Student: The target is the FAD assembly factor SdhE from Hyphomicrobiales: MDMESDAHTVRLRRLKFRAWHRGIREMDLIFGRFADARLAELDEADLAAFEVLLDEQDKDVFSWYCGEVPLPPEHDTPFFAKLRAFPVHQM

The starting binder is an antibody Fv: VH: QVQLVESGPEMRKPGESLKISCKTSGYLFPNDQIAWVRQLPGKGLQWMGIILPQLGSTRYHPSVQGHVTMSTDSSLTTAYLQWSSLKASDTGIYYCARRRFLDNLVIGLDSWGQGTLVTVSS VL: DIQLTQSPDSLAVSLGERATINCKSSQSLLYSYYNINFLAWYQHKSGQPPKLLFFWASTRASGVSDRFSGSGSGTDFTLTIDNLQAEDVALYYCQHSYRLPFNFGQGTKLEIK

Structure prediction before any mutation:
């Protein structure tokens, strides 16, 4: 097996695991369903943005997603826009 | 062309239930929020709450929390506002509006329904 | 909760003159990271739904006349209508989107003198 291919596969597997194992149900659905549907399509910039966002507290991410408070500049990325546009409700 | 079309005028007695609708078209329904705004007799506009169609998550103004319920049906691209027990003080005009984001930042209520007159009297 | 107080409650202005409506917020609406104020202005004519005029305090919404302008930052905001026309008779509201609940101001009634 290609060592670079293994590393990428491990990274995506970890990302999907982190996306589905959140502290509130809403964030499981937002992150997890997005990861299931789009993770393989993400470029490096999107993957990095996703990893940085996954480090945040779920209540904060959800408040930004809903527009309850302003989104911090470090998360104002093309990735966040893709996340907000993704149809989370039953595909 | 974005449109929000609300259901017609309603007359009810106190204690009765009511569900009014807001049919949307011309935009991708799950991507933007729906707000409800009312105008009671002799009063200004009052923000009532928002619903996120994707998850059905709601945020209510404290003055209506527990009194109204917001919901959506994504297959019909429709938002609903309902009361299980109307009060005479609920008499007023009820607007639905799209709460739009430009990129990742909220801009406001950029498209409005025509309003639903709700009259509650004995 | 963030409260918005408009002034005046009512004003009458002659055709062709300038109308000025103020909105004061109990807390800053400026998000310094973006240098954006989360304040919007709406026009509400009798028998019609409200219409968005400005967002982010000074950004004009589509289809809004050049006679209207929005300005201000932080806690103090102004809607200005130049060369007042008969069709400008309406109620005007500010609203914030900084933090729940997203309250409106109490409204300002604009009439022709």
């Amino acid at each position: 097996m290609d060592m670079e291919s293994d590393a990428h596969t491990v990274r995506l597997r970890r990302l999907k695991f982190r996306a589905w194992h959140r502290g509130i149900r809403e964030m499981d659905l937002i992150f997890g369903r997005f990861a299931d549907a789009r993770l393989a399509e993400l470029d490096e910039a999107d993957l990095a943005a996703f990893e940085v966002l996954l480090d945040e507290q779920d209540k904060d991410v959800f408040s930004w997603y809903c527009g309850e408070v302003p989104l911090p500049p470090e998360h104002d990325t093309p990735f966040f826009a893709k996340l907000r546009a993704f149809p989370v409700h039953q595909m | 062309q974005v449109q929000l079309v609300e259901s017609g005028p309603e007359m009810r007695k106190p204690g009765e239930s009511l569900k009014i609708s807001c049919k949307t078209s011309g935009y991708l329904f799950p991507n933007d929020q729906i707000a409800w705004v009312r105008q009671l007799p002799g009063k200004g506009l009052q923000w009532m709450g928002i619903i996120l169609p994707q998850l059905g998550s709601t945020r209510y103004h404290p003055s209506v929390q527990g009194h109204v319920t917001m919901s959506t049906d994504s297959s019909l691209t429709t938002a609903y506002l309902q009361w299980s027990s109307l009060k005479a003080s609920d008499t007023g005009i009820y607007y639905c509006a799209r709460r739009r984001f430009l990129d990742n930042l909220v801009i406001g209520l950029d498209s409005w329904g025509q309003g639903t007159l709700v009259t509650v009297s004995s | 909760d963030i409260q918005l107080t408009q002034s005046p409650d009512s004003l009458a202005v002659s055709l062709g003159e300038r109308a000025t409506i103020n909105c004061k917020s109990s807390q800053s609406l400026l998000y310094s990271y973006y240098n954006i104020n989360f304040l919007a202005w709406y026009q509400h004519k009798s028998g019609q739904p409200p219409k968005l005029l400005f967002f982010w305090a000074s950004t004009r919404a589509s289809g809004v006349s050049d006679r209207f302008s929005g300005s201000g930052s932080g806690t103090d905001f102004t809607l200005t209508i130049d060369n007042l026309q008969a069709e400008d008779v309406a109620l005007y509201y500010c609203q914030h989107s900084y933090r729940l609940p997203f309250n409106f101001g109490q409204g300002t009634k604009l009439e022709i003198k």

Where do they meet?

Tutor: Heavy CDR2 lies against target Leu29, Ile30, Tyr65 and the loop around Val88. Heavy CDR3 reaches target Cys66, Gly67 and the stretch from Asp76 to Arg84, while the light chain covers target Glu68 to Pro73. None of these binders has been made or tested, so all structures and binding effects are predictions. Numbering is sequential along each chain, and binder residues are marked heavy or light.

Student: What does heavy Asn31Gly do? That CDR1 asparagine rests against target Ala85.

Tutor: The predicted effect is strongly positive, and this variant becomes the parent, the design that further changes build on. The glycine backbone hydrogen-bonds to target Arg84, including its backbone. Removing the side chain probably lets the loop approach more closely.

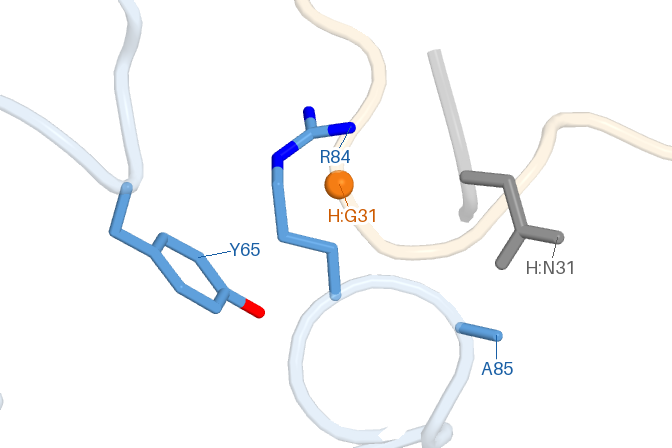
Heavy Asn31Gly beside target Tyr65, Arg84 and Ala85, with the old side chain gray, the new residue orange and the target blue. Each close-up shows one of several predicted models, with close polar atoms joined by dashes; the text goes by what most predictions agree on, which may be fewer bonds.

Student: And heavy Arg59Thr + heavy Phe101Arg + light Leu100Ile? The arginine salt-bridges target Glu68, the leucine touches it too, and the phenylalanine contacts target Cys66, Gly67 and Arg84.

Tutor: It ranks far lower, and the complex cannot be modelled reliably. Losing the salt bridge or placing positive charge near target Arg84 could be responsible.

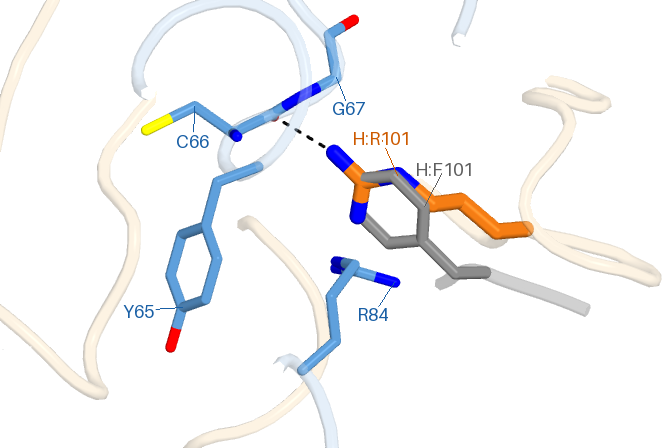
Heavy Phe101Arg with target Tyr65, Cys66, Gly67 and Arg84.

Student: Heavy Asp103, in CDR3, only grazes target Arg84. What about heavy Asp103Asn?

Tutor: That is predicted to be neutral, so the parent stays. The asparagine merely brushes target Asp76, suggesting that charge matters little at this peripheral position.

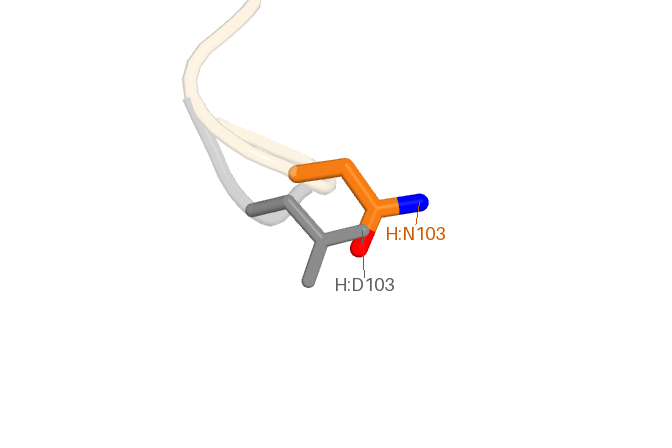
Heavy Asp103Asn, with no target residue near enough to show.

Student: How about heavy Pro30Tyr + heavy Leu52Phe + light Tyr33Asn? On the target, the proline touches Ala85 through Pro87, the leucine Phe62 and Tyr65, and the tyrosine Pro73.

Tutor: The combination is computed to be unfavorable. Heavy Tyr30 meets target Pro87 and Gln90, heavy Phe52 meets target Tyr65, Cys66 and Arg84, and light Asn33 still touches target Pro73. Heavy Gly31 loses its backbone pairing, perhaps because the larger rings displace its loop.

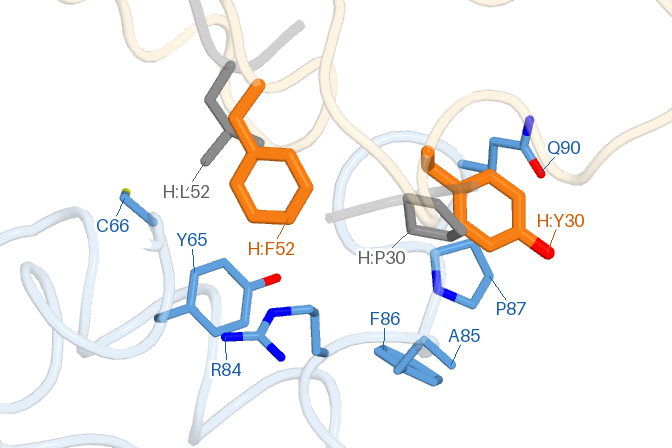
Heavy Pro30Tyr + heavy Leu52Phe among target Tyr65, Cys66, Arg84, Pro87 and Gln90.

Student: What of heavy Asp32Val? This CDR1 aspartate hardly reaches target Arg84.

Tutor: It ranks lower. The valine finds no stable contact, and heavy Gly31 loses a hydrogen bond to target Arg84. The aspartate may help position the loop or complement that arginine's charge.

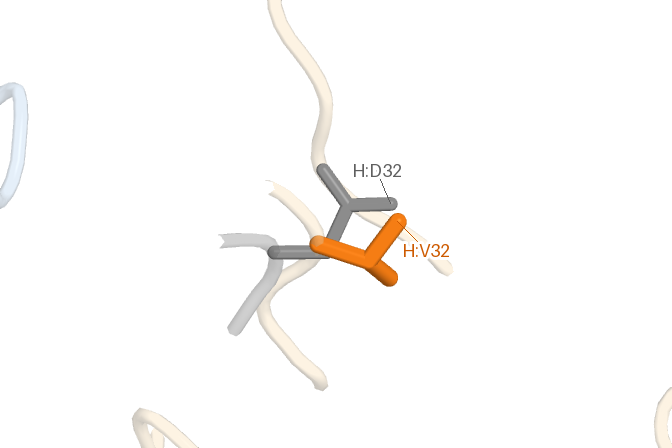
Heavy Asp32Val, with no target residue close enough to draw.

Student: Nearby, heavy Phe29 leans on target Arg84 and Ala85. How does heavy Phe29Ser fare?

Tutor: It is predicted to be beneficial and becomes the parent. Serine only skims target Ala85, so the contacts don't explain the gain. Possibly this loop sits more comfortably with less bulk.

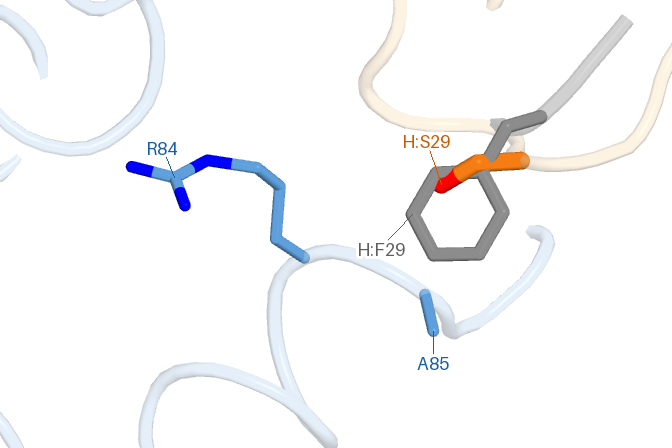
Heavy Phe29Ser next to target Arg84 and Ala85.

Student: And heavy Leu105Phe, where the CDR3 leucine just reaches target Leu71?

Tutor: It ranks about level and is not kept. The ring lies against target Leu71 and Asp76, but heavy Asn104 and light Tyr34 each lose a hydrogen bond to the target backbone, which may cancel the added packing.

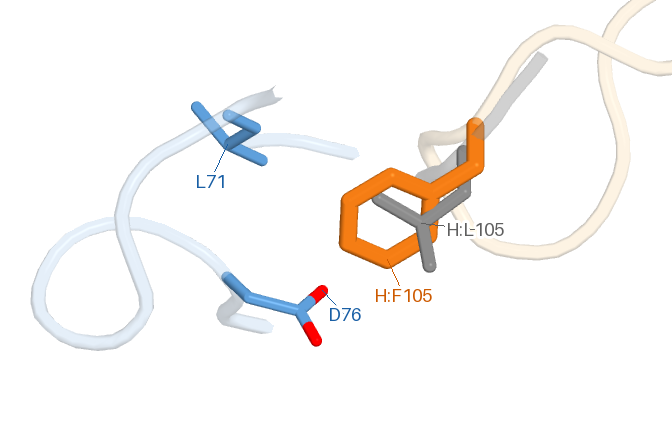
Heavy Leu105Phe with target Leu71 and Asp76.

Student: Consider heavy Gln33Met + heavy Arg59His + heavy Asp103Asn. The glutamine bonds to target Cys66's backbone, the arginine pairs with target Glu68, and the aspartate now grazes target Asp76.

Tutor: The predicted effect is negative. Methionine touches target Cys66 without the hydrogen bond, and histidine replaces the salt bridge with a hydrogen bond. Heavy Asp103Asn alone is neutral in an earlier parent, so the other two changes are likelier causes.

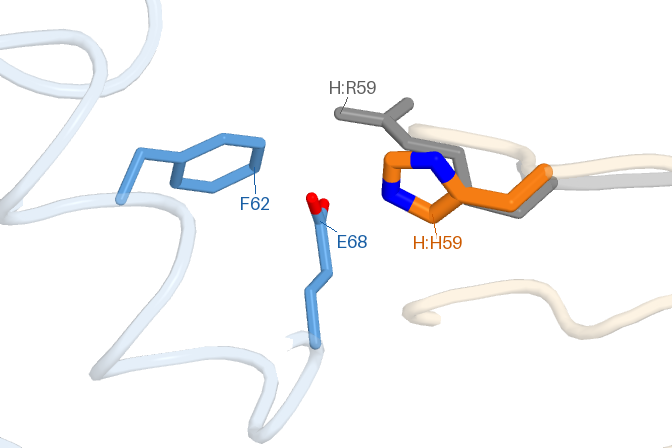
Heavy Arg59His near target Phe62 and Glu68.

Student: Light Phe102, in CDR3, sits against target Glu68. What does light Phe102Tyr do?

Tutor: It is predicted to be deleterious, although the tyrosine hydrogen-bonds to target Gly67's backbone. Burying a hydroxyl may cost more than that bond returns.

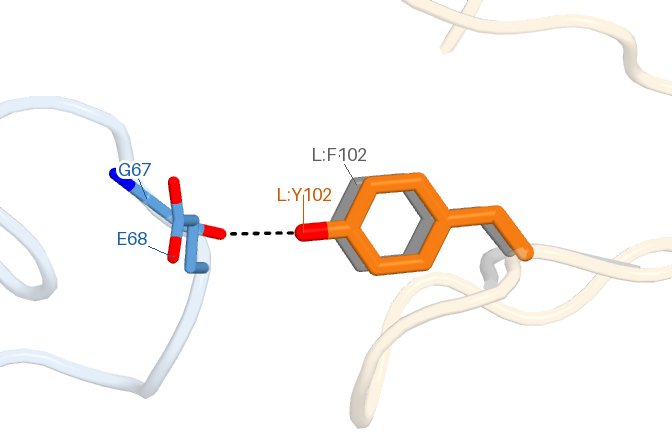
Light Phe102Tyr beside target Gly67 and Glu68.

Student: What about heavy Pro30Trp + heavy Gln54Val + heavy Arg99His? The proline covers target Ala85 through Pro87. The glutamine bonds to the target backbone at Val88 and His89, the arginine at Cys66 and Gly67.

Tutor: This is computed to be strongly unfavorable. Tryptophan spreads over target Ala85 through His89, but valine offers only packing, histidine has no lasting contact, and heavy Gly31 loses its backbone pairing. Extra surface apparently cannot replace those hydrogen bonds, though no single change can be blamed.

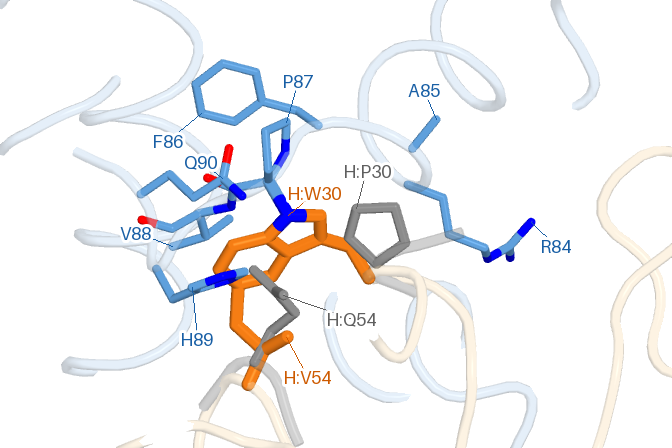
Heavy Pro30Trp + heavy Gln54Val along target Arg84 through Gln90.

Student: And light Tyr33Pro + light Tyr34Asn + light Phe38Tyr, in CDR1? The first tyrosine touches target Pro73, the second hydrogen-bonds to target Leu71 and Asp76, and the phenylalanine meets target Pro70.

Tutor: This variant ranks higher and becomes the parent. Light Pro33 and light Tyr38 keep the proline contacts, light Asn34 scarcely reaches the target, and light Tyr31 shifts onto target Pro72. Proline might stiffen the loop helpfully, but the credit belongs to the set.

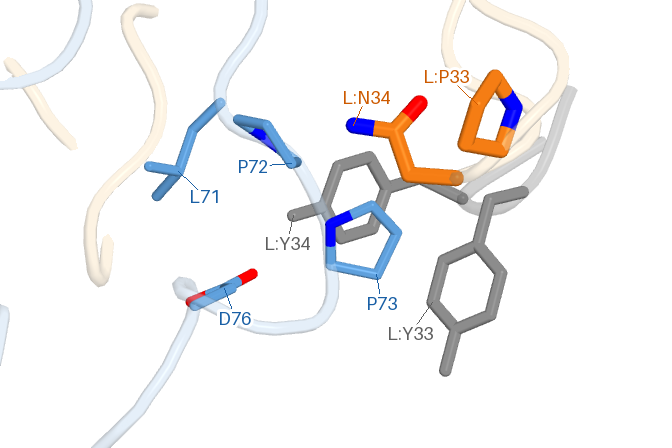
Light Tyr34Asn + light Tyr33Pro with target Leu71, Pro72, Pro73 and Asp76.

Student: Heavy Phe101Ser removes the ring contacting target Cys66, Gly67 and Arg84. What follows?

Tutor: The predicted effect is negligible, and the parent stands. Serine makes little contact and heavy Gln33 loses its hydrogen bond, but heavy Asp32 gains a salt bridge to target Arg84, which may compensate.

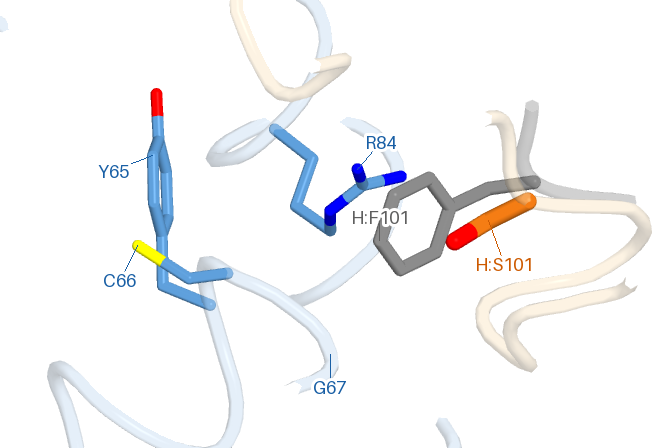
Heavy Phe101Ser near target Tyr65, Cys66, Gly67 and Arg84.

Student: What about light Asn34Arg? The asparagine only brushes target Leu71 and Pro73.

Tutor: It ranks about the same and is not carried forward. Arginine forms a salt bridge with target Asp76 while some heavy chain contacts disappear, so the gains and losses plausibly balance.

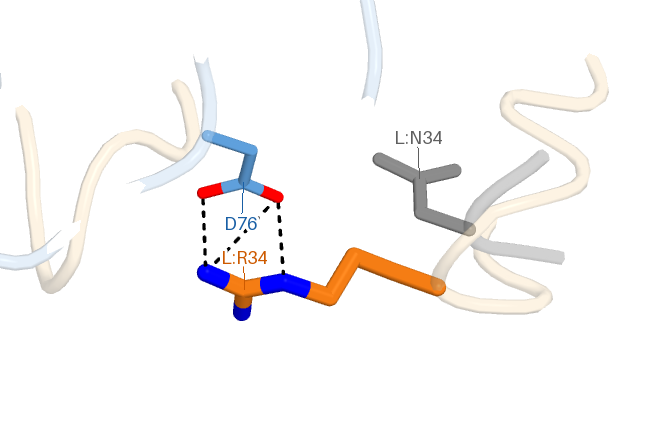
Light Asn34Arg with target Asp76, the old binder superimposed on the new pose.

Student: And heavy Gln54Asn + heavy Leu55Ile + light Phe102Gly? On the target, the glutamine bonds to Val88 and His89, the leucine touches Glu26, Leu29, Ile30 and Val88, and the phenylalanine meets Glu68.

Tutor: Together they are predicted to be neutral, leaving the parent unchanged. Asparagine keeps those backbone bonds and adds bonds to target Tyr65 and Phe86. Isoleucine shifts toward target Phe62 and Tyr65, and glycine loses contact. The conservative changes may offset the missing ring.

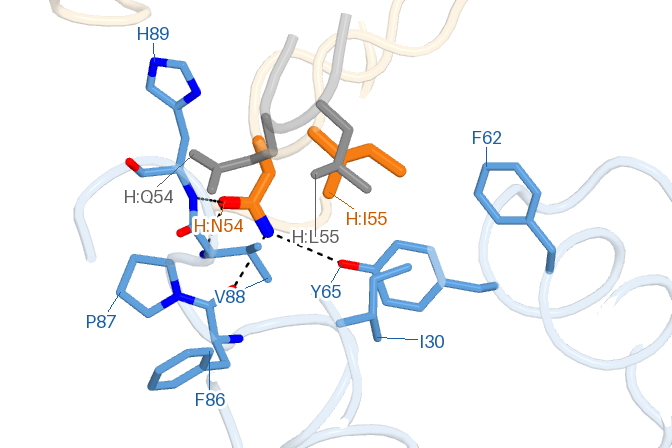
Heavy Gln54Asn + heavy Leu55Ile among target Ile30, Phe62, Tyr65 and Phe86 through His89.

Student: How does heavy Phe101Leu do, replacing the ring against target Cys66, Gly67 and Arg84?

Tutor: It ranks alongside the parent, which stays. Leucine still touches target Cys66 and Arg84. With serine also tolerated, an aromatic ring seems unnecessary here.

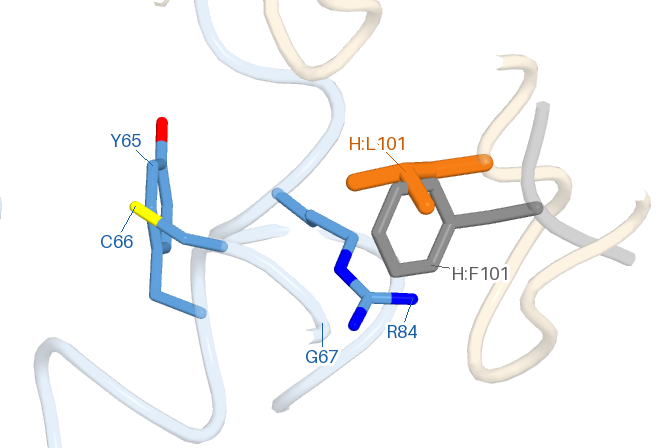
Heavy Phe101Leu beside target Tyr65, Cys66, Gly67 and Arg84.

Student: What of heavy Pro30Lys + heavy Asn104Tyr + light Leu100Arg? The proline lies on target Ala85 through Pro87, the asparagine bonds to target Asp76 and the backbone of Thr77 and Ala81, and the leucine touches target Glu68.

Tutor: The predicted effect is strongly negative. Arginine gains a salt bridge to target Glu68, but lysine gives up the proline's packing, and tyrosine loses the backbone bonds while keeping the one to target Asp76. Heavy Gly31's backbone pairing also goes. These losses probably outweigh the new charge pair.

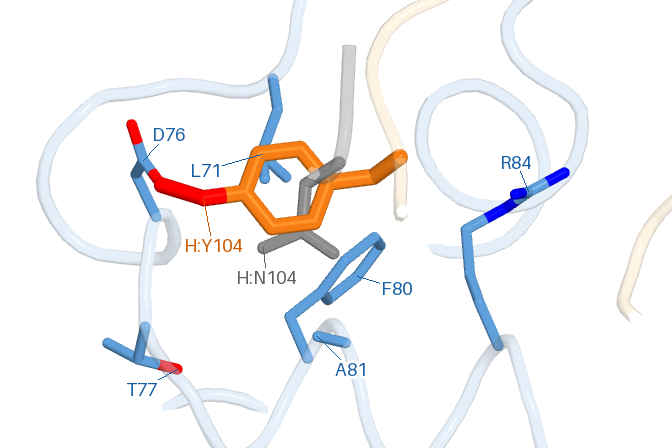
Heavy Asn104Tyr amid target Leu71, Asp76, Thr77, Phe80, Ala81 and Arg84.

Student: Which design comes out best overall?

Tutor: The one carrying heavy Phe29Ser + heavy Asn31Gly + light Tyr33Pro + light Tyr34Asn + light Phe38Tyr. It ranks far higher than the start, with a confidently predicted interface: VH: QVQLVESGPEMRKPGESLKISCKTSGYLSPGDQIAWVRQLPGKGLQWMGIILPQLGSTRYHPSVQGHVTMSTDSSLTTAYLQWSSLKASDTGIYYCARRRFLDNLVIGLDSWGQGTLVTVSS VL: DIQLTQSPDSLAVSLGERATINCKSSQSLLYSPNNINYLAWYQHKSGQPPKLLFFWASTRASGVSDRFSGSGSGTDFTLTIDNLQAEDVALYYCQHSYRLPFNFGQGTKLEIK

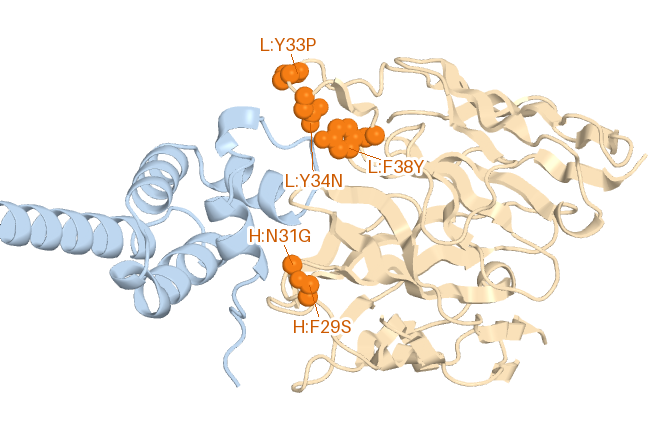
The final complex, with the target pale blue, the binder pale orange and side chains that differ from the start as orange spheres.

Student: So what does this target want from a binder?

Tutor: The predictions favor a compact heavy CDR1 against target Arg84 through Pro87, with serine at heavy 29, glycine at heavy 31 and aspartate retained at heavy 32. They also appear to favor heavy Pro30, an amide at heavy 54, and heavy Arg99 and heavy Asn104 bonding to the target backbone, with heavy Arg59 pairing with target Glu68. That evidence comes from combined changes and is less certain.

Aliphatic side chains at heavy 52 and 55 suit the hydrophobic patch around target Ile30 and Phe62, and light CDR1's proline and tyrosines suit target Pro70 through Pro73. Heavy 101, 103 and 105 allow some variation.

The predictions disfavor tyrosine at light 102 and combinations that enlarge heavy 30 or strip several hydrogen bonds from the target backbone, even when they add packing or a salt bridge elsewhere.